Engineer: The target is a bleomycin resistance protein from Rhodobacterales, possibly a single domain of it, and the binder is a nanobody.

Target sequence: MRLGRATPILRMFDEGKAREFYVDWLQFKVQFEHRFGANMPLYLGLVRDDLELHLSEHHGDTTPGTRVRLAVDGIHAFYDDIASRRYAFLRPGAPQKQEWGEWDLTLTDPFGNKLTFYENMQ

Starting nanobody, numbered sequentially along the chain: QVQLVESGGGSVQAGGSLRLSCAASGYTSSIKVMGWFRQAPGKEREGVAALLIALGSPYYADSVKGRFTVSLDNAKNTVYLQMNSLKPEDTALYYCAAKTSFTTSSEFAEEDYYWGQGTQVTVSA

Structure prediction before any mutation:
């Protein structure tokens, strides 16, 4: 038996803002989406490379404003990629070297969730 | 490929309770969502309550939140709708629905679902 990768579920409050941040800027692909009826909460499955995230409008699925740490191979290339595209509400800072032996970069989404992309230093 | 059979409908006074059941058969292991819609006379069919099977988390329309509870018995492939504090406005034909695949569209489409035959719930004042 072997435990695998986690799939974080993050709170979203607005479909348009979520797509603008995660799909248009960060280039996640929509793997799937689900809304049971027109007035029911939306649930999104997003993927980029091996990273899978879910977004939920349903308050019971997750707590708003959480932080997730997301491992990256090639964090400086990742920074160059997202910096090459425009997002109206923030411009990312370059990865920061941390005393505990990592490069990291934190993005805050429109809903207050914090995505800390990190790469361990060699 | 999936068949759904509802039961438990009936008539009740306002403030009363009913429990609907929906038994699923066929390729039930492929079901990703199960839940309940309702349609009152002269109105469009609306979502009431659903379970995303992988999470087990219930989702509710605002109009029924706090009064209705959706649950699943995996051993019986049966979803339940416990309806408490019923109001005349809850009078409708209640349909069980199941979905076996997701798409990249959030638009509701009836053809994406398997449907039960419907069970009538009537709440008198």
């Amino acid at each position: 038996m072997r435990l695998g990768r986690a799939t974080p579920i993050l709170r979203m409050f607005d479909e348009g803002k979520a797509r603008e941040f995660y799909v248009d800027w960060l280039q996640f692909k929509v793997q799937f989406e689900h809304r049971f009826g027109a007035n029911m909460p939306l649930y999104l499955g997003l993927v980029r490379d091996d990273l899978e995230l879910h977004l939920s409008e349903h308050h019971g699925d997750t707590t708003p404003g959480t932080r997730v740490r997301l491992a990256v191979d090639g964090i400086h290339a990742f920074y160059d990629d997202i910096a090459s595209r425009r997002y109206a509400f923030l411009r990312p800072g370059a990865p920061q070297k941390q005393e505990w032996g990592e490069w990291d970069l934190t993005l805050t989404d429109p809903f207050g969730n914090k995505l800390t992309f990190y790469e361990n230093m060699q | 490929q999936v068949q759904l059979v509802e039961s438990g409908g009936g008539s009740v006074q306002a403030g009363g309770s009913l429990r609907l059941s929906c038994a699923a058969s066929g390729y039930t292991s492929s079901i990703k969502v199960m839940g309940w819609f309702r349609q009152a006379p002269g109105k469009e069919r609306e979502g009431v309550a659903a379970l995303l099977i992988a999470l087990g988390s219930p989702y509710y329309a605002d109009s029924v939140k706090g009064r209705f509870t959706v649950s699943l018995d995996n051993a019986k492939n049966t979803v339940y709708l416990q309806m408490n504090s019923l109001k005349p406005e809850d009078t409708a034909l209640y349909y069980c629905a199941a979905k076996t695949s997701f798409t990249t569209s959030s638009e509701f489409a009836e053809e994406d679902y398997y449907w039960g035959q419907g069970t009538q719930v009537t709440v008198s004042a």

Where do they meet?

Analyst: Mainly along a target strand carrying Phe32, Glu33 and His34, the following loop with Phe36 and Pro41, and nearby Tyr43, His58 and Asp61. Binder CDR3 lies against the strand, CDR2 reaches the last four residues, and all three CDRs and the framework gather around Phe36. Structures are computed, not measured, and every effect described rests on a prediction model's assessment of the interface. Each variant builds on the reference, the best design so far.

Engineer: What happens with p.Ala50Leu + p.Leu52Ile + p.Leu55Met + p.Tyr59Trp?

Analyst: Predicted affinity is lower. These CDR2 positions originally touch target residues including Phe36, Tyr43 and Asp61, but the variant cannot be placed reliably. Added bulk may be responsible, though no single swap can be blamed.

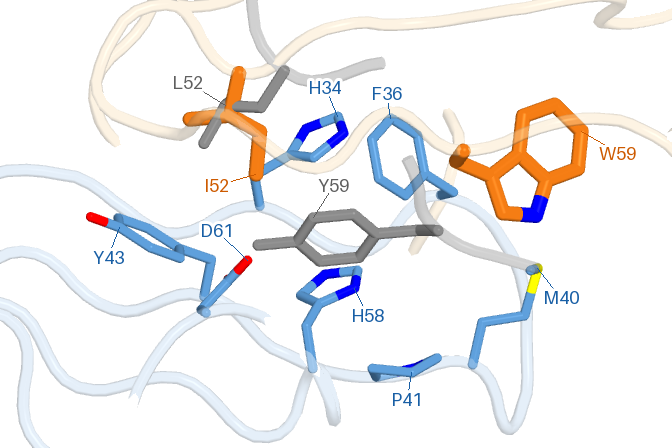
Binder p.Tyr59Trp and p.Leu52Ile near target Phe36, Tyr43 and Asp61, with old side chains gray, new ones orange and target residues blue. Here and below, any dashes link polar atoms that lie close in one sampled model; only those that persist from model to model count as bonds in the text.

Engineer: And p.Ser101Lys in CDR3?

Analyst: It is expected to enhance affinity greatly and becomes the reference. Neither side chain touches the target consistently, so the effect may be indirect. Binder Tyr59 does shift, leaving target Asp61 to hydrogen-bond with His34 and rest against Phe36.

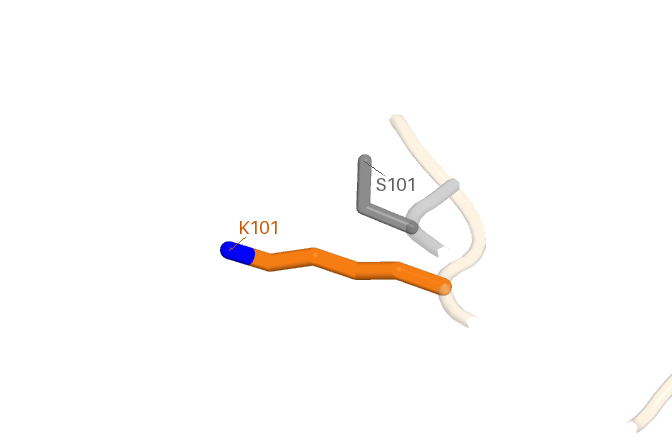
Binder p.Ser101Lys, with no target residue near enough to show.

Engineer: What about p.Ala50Asn?

Analyst: It is predicted to be severely damaging. Both residues touch target Phe36, but a larger, polar amide probably suits that ring less than a methyl does. Binder Tyr59 also returns to Asp61.

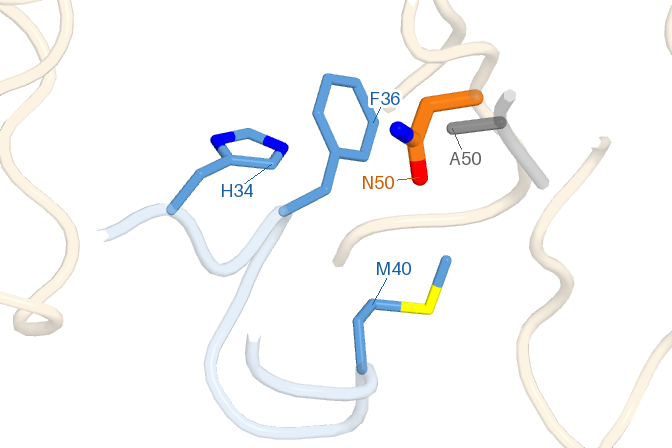
Binder p.Ala50Asn beside target His34, Phe36 and Met40.

Engineer: How does p.Tyr59His + p.Thr103Lys fare?

Analyst: The pair is predicted to be tolerated, without clear gain, so the reference stays. Binder His59 gives up target His34, Phe36 and Met40 for Tyr43 and a hydrogen bond to Asp61. Lys103 simply keeps threonine's backbone bond to target Glu33.

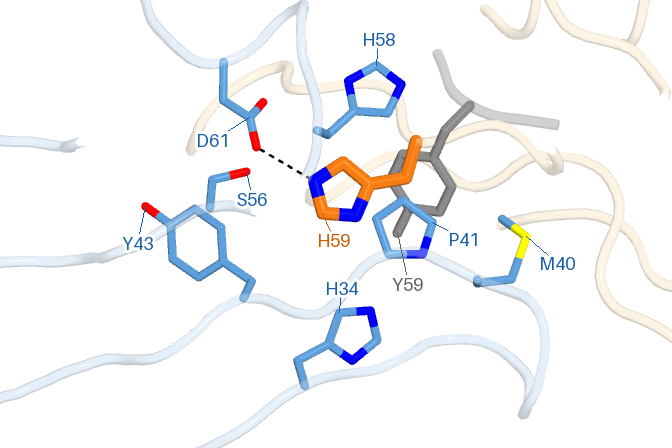
Binder p.Tyr59His among target Pro41, Tyr43, His58 and Asp61.

Engineer: And p.Tyr59His + p.Phe102Leu + p.Thr103Lys + p.Phe108Asp?

Analyst: This set is predicted to stabilize the complex, and all four carry forward. Binder His59 again bonds to target Asp61, while Lys103 now forms a salt bridge with Glu33. Leu102 covers target Phe32 and His34 as phenylalanine did, and position 108 loses a marginal contact with Phe36. The swaps at 102 and 108 apparently tip the balance, but cannot be separated.

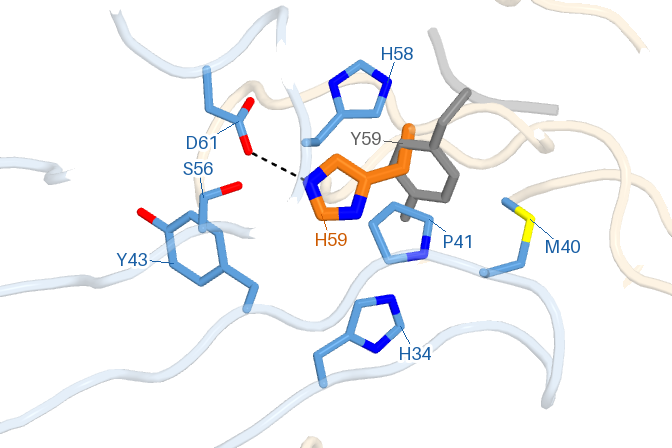
Binder p.Tyr59His with target Tyr43, His58 and Asp61.

Engineer: What of p.Leu55Pro + p.Ser57Pro + p.Leu102Tyr + p.Glu111Asp?

Analyst: Predicted affinity is much lower. Binder positions 52 and 55 lose target Tyr43, and Pro57 cannot supply serine's hydrogen bond to Asp61. Tyr102 keeps leucine's partners, and neither acid at 111 makes lasting contact. The prolines may distort CDR2, although neither is isolated.

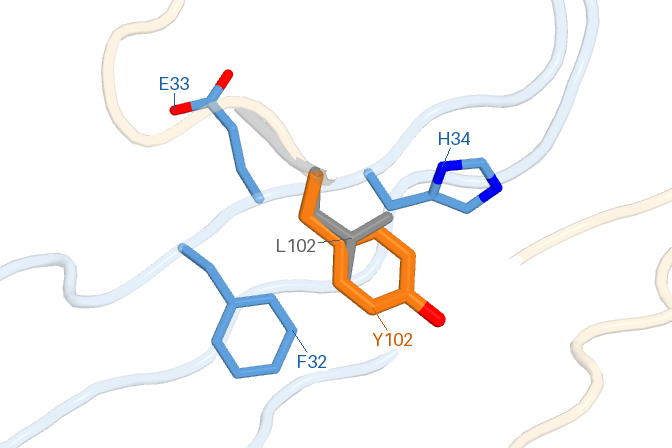
Binder p.Leu102Tyr against target Phe32, Glu33 and His34.

Engineer: And p.Leu55Pro + p.Lys103Tyr?

Analyst: They are expected to reduce affinity. Here binder Pro55 still reaches target Tyr43 and adds Asp61. Tyr103 retains the backbone bond to target Glu33 but loses the salt bridge, a plausible part of the cost.

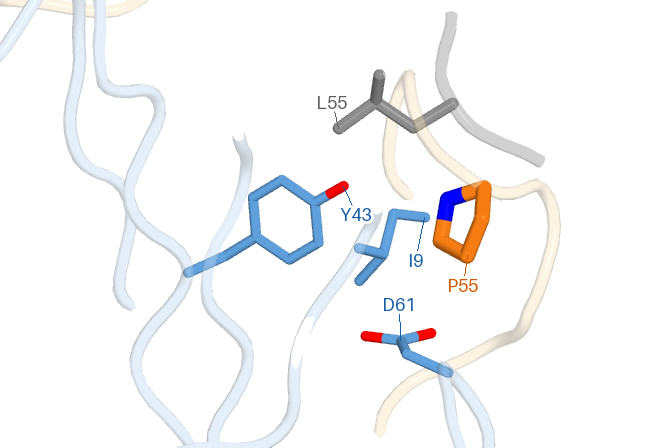
Binder p.Leu55Pro near target Ile9, Tyr43 and Asp61, with the old binder overlaid on the new pose.

Engineer: What does p.Gly35Leu do in CDR1?

Analyst: It is predicted to destabilize the complex sharply. Glycine only grazes target Phe36, and leucine yields no dependable pose, suggesting that it fills space the ring needs.

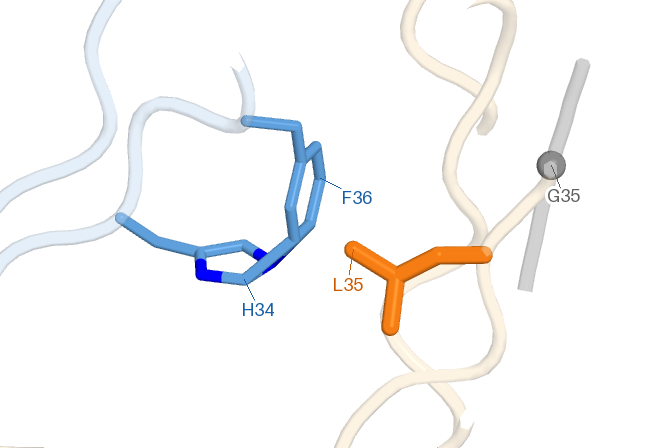
Binder p.Gly35Leu beside target His34 and Phe36.

Engineer: And the smaller p.Gly35Val?

Analyst: This too is predicted to be highly damaging, again without a trustworthy pose. Even a short branched side chain appears too large beside target Phe36.

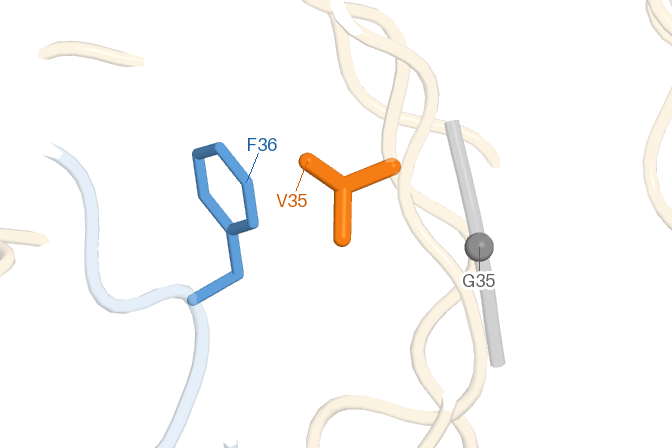
Binder p.Gly35Val next to target Phe36.

Engineer: What about the reversal p.His59Tyr?

Analyst: Predicted affinity is lower. Tyrosine regains target His34, Phe36 and Met40 but abandons Tyr43 and Asp61. Binder Tyr60 also loses its backbone bond to target His58, and binder Lys65 parts from the target's His59. The smaller ring seems to seat this region better in the present background.

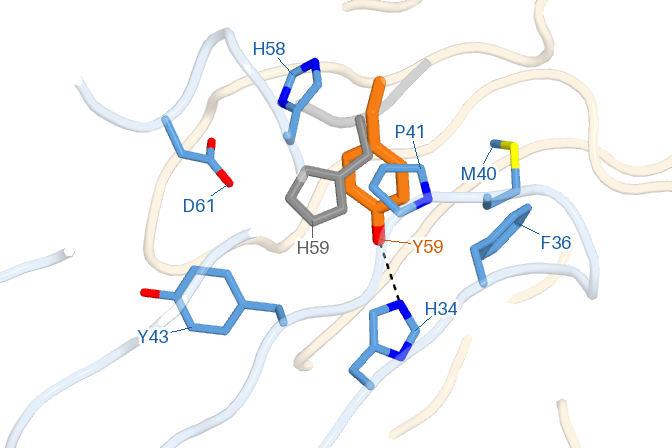
Binder p.His59Tyr among target His34, Phe36, His58 and Asp61.

Engineer: How about p.Leu55Asp?

Analyst: It is expected to reduce affinity. Leucine lies against target Tyr43, whereas aspartate hardly reaches it. A short, charged group is probably a poor partner for this aromatic surface.

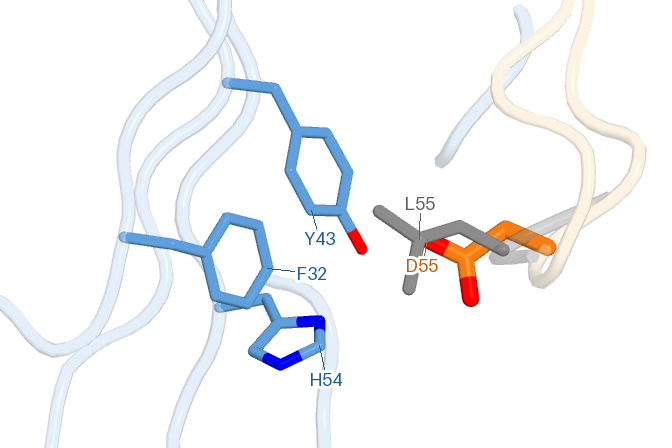
Binder p.Leu55Asp near target Phe32, Tyr43 and His54.

Engineer: And p.His59Tyr + p.Lys103Ser?

Analyst: Predicted affinity falls steeply. Binder Tyr59 keeps the bond to target Asp61 this time, yet the Tyr60 and Lys65 contacts again disappear. Ser103 holds target Glu33 through the backbone only. The drop exceeds that of tyrosine alone, suggesting that lysine's packing and charge matter.

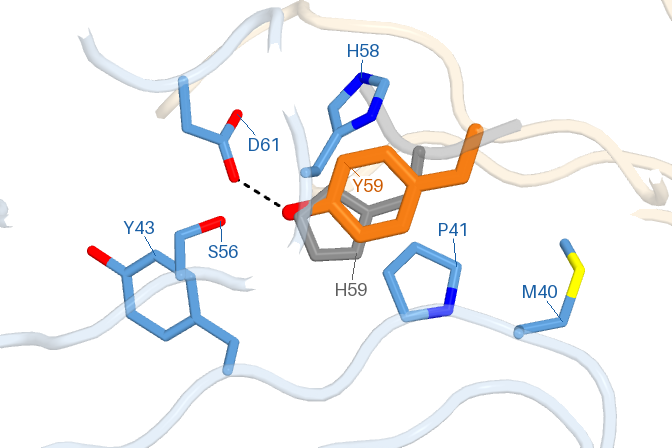
Binder p.His59Tyr near target Pro41, His58 and Asp61.

Engineer: What comes of p.Pro58Tyr + p.Lys99Val?

Analyst: The pair is predicted to be advantageous and becomes the reference. Binder Tyr58 preserves the backbone bond to target His58. In CDR3, Lys99 only brushed target His34, whereas Val99 settles against Phe36, as does binder Ala97. Binder Glu111 gains a hydrogen bond to His34, while Tyr113 loses one to the Phe36 backbone. Better nonpolar enclosure of Phe36 is a plausible reason, though the swaps come together.

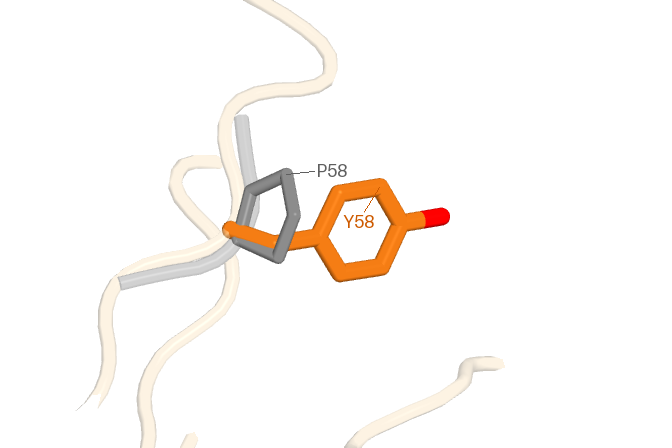
Binder p.Pro58Tyr, with no target residue close enough to appear.

Engineer: And p.Gly35Asp + p.His59Phe + p.Ala97Val + p.Val99Asp?

Analyst: These are predicted to destabilize the complex greatly, and no reliable pose emerges. Three swaps put charge or bulk around target Phe36, and phenylalanine cannot make histidine's hydrogen bond to Asp61. Any of them could contribute.

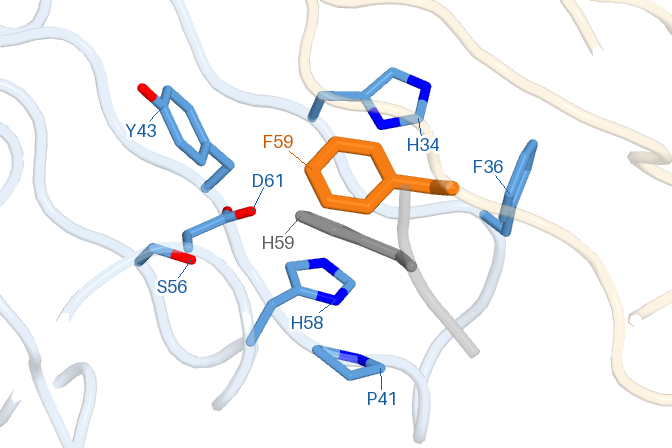
Binder p.His59Phe near target Tyr43, His58 and Asp61.

Engineer: What about p.Leu55Val + p.Tyr58Val?

Analyst: Predicted affinity is essentially unchanged, and the reference stands. Binder Val55 keeps leucine's contacts with target Phe32 and Tyr43. Val58 loses the backbone bond to target His58, and binder Leu52 leaves His34, apparently at little net cost.

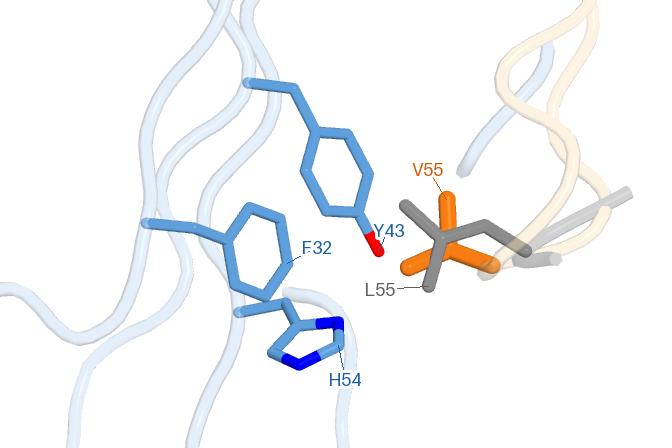
Binder p.Leu55Val beside target Phe32, Tyr43 and His54.

Engineer: And p.Glu111Met?

Analyst: It is predicted to be tolerated, with no advantage, and is not kept. The hydrogen bond to target His34 disappears, while binder Tyr113 recovers its bond to the Phe36 backbone, perhaps compensating.

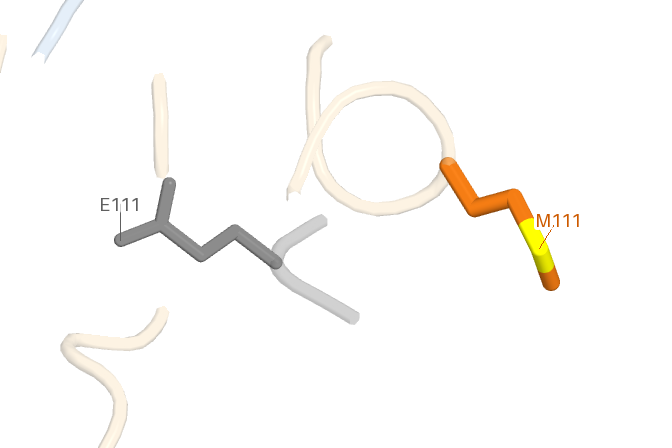
Binder p.Glu111Met, with the old binder overlaid on the new pose and no target residue near enough to show.

Engineer: Which design comes out best?

Analyst: The one carrying p.Pro58Tyr + p.Tyr59His + p.Lys99Val + p.Ser101Lys + p.Phe102Leu + p.Thr103Lys + p.Phe108Asp. Its interface is confidently modelled, and its predicted affinity is far higher than at the start.

Its sequence: QVQLVESGGGSVQAGGSLRLSCAASGYTSSIKVMGWFRQAPGKEREGVAALLIALGSYHYADSVKGRFTVSLDNAKNTVYLQMNSLKPEDTALYYCAAVTKLKTSSEDAEEDYYWGQGTQVTVSA

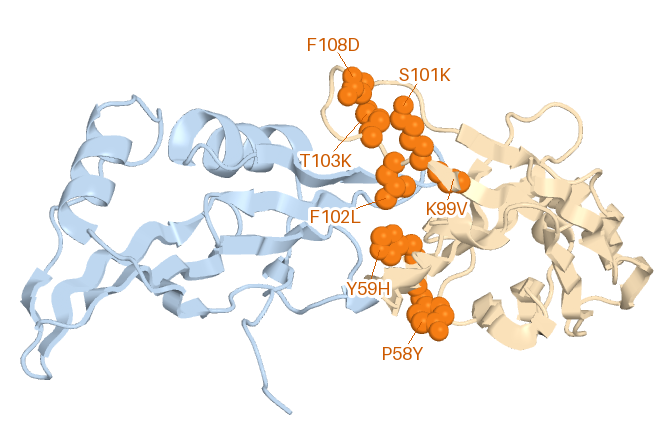
The final complex, target pale blue and binder pale orange, with side chains that differ from the start as orange spheres.

Engineer: So what does this target want from a binder?

Analyst: The predictions favor a roomy, largely nonpolar pocket for target Phe36, lined by binder Val33, Phe37, Ala50, Ala97, Val99 and Tyr113, with glycine at 35. In CDR2, they favor aliphatic residues at 52 and 55 against target Tyr43, with Ser57 and His59 bonding to Asp61. In CDR3, they favor hydrophobic cover of target Phe32 and His34 from position 102, and Lys103 beside Glu33, although the final model shows only packing and the backbone bond there. Lys101 helps without an evident contact, while positions 58 and 111 appear more forgiving. They disfavor bulk at 35, asparagine at 50, aspartate at 55, a return to tyrosine at 59 and, less certainly, proline at 55 or 57.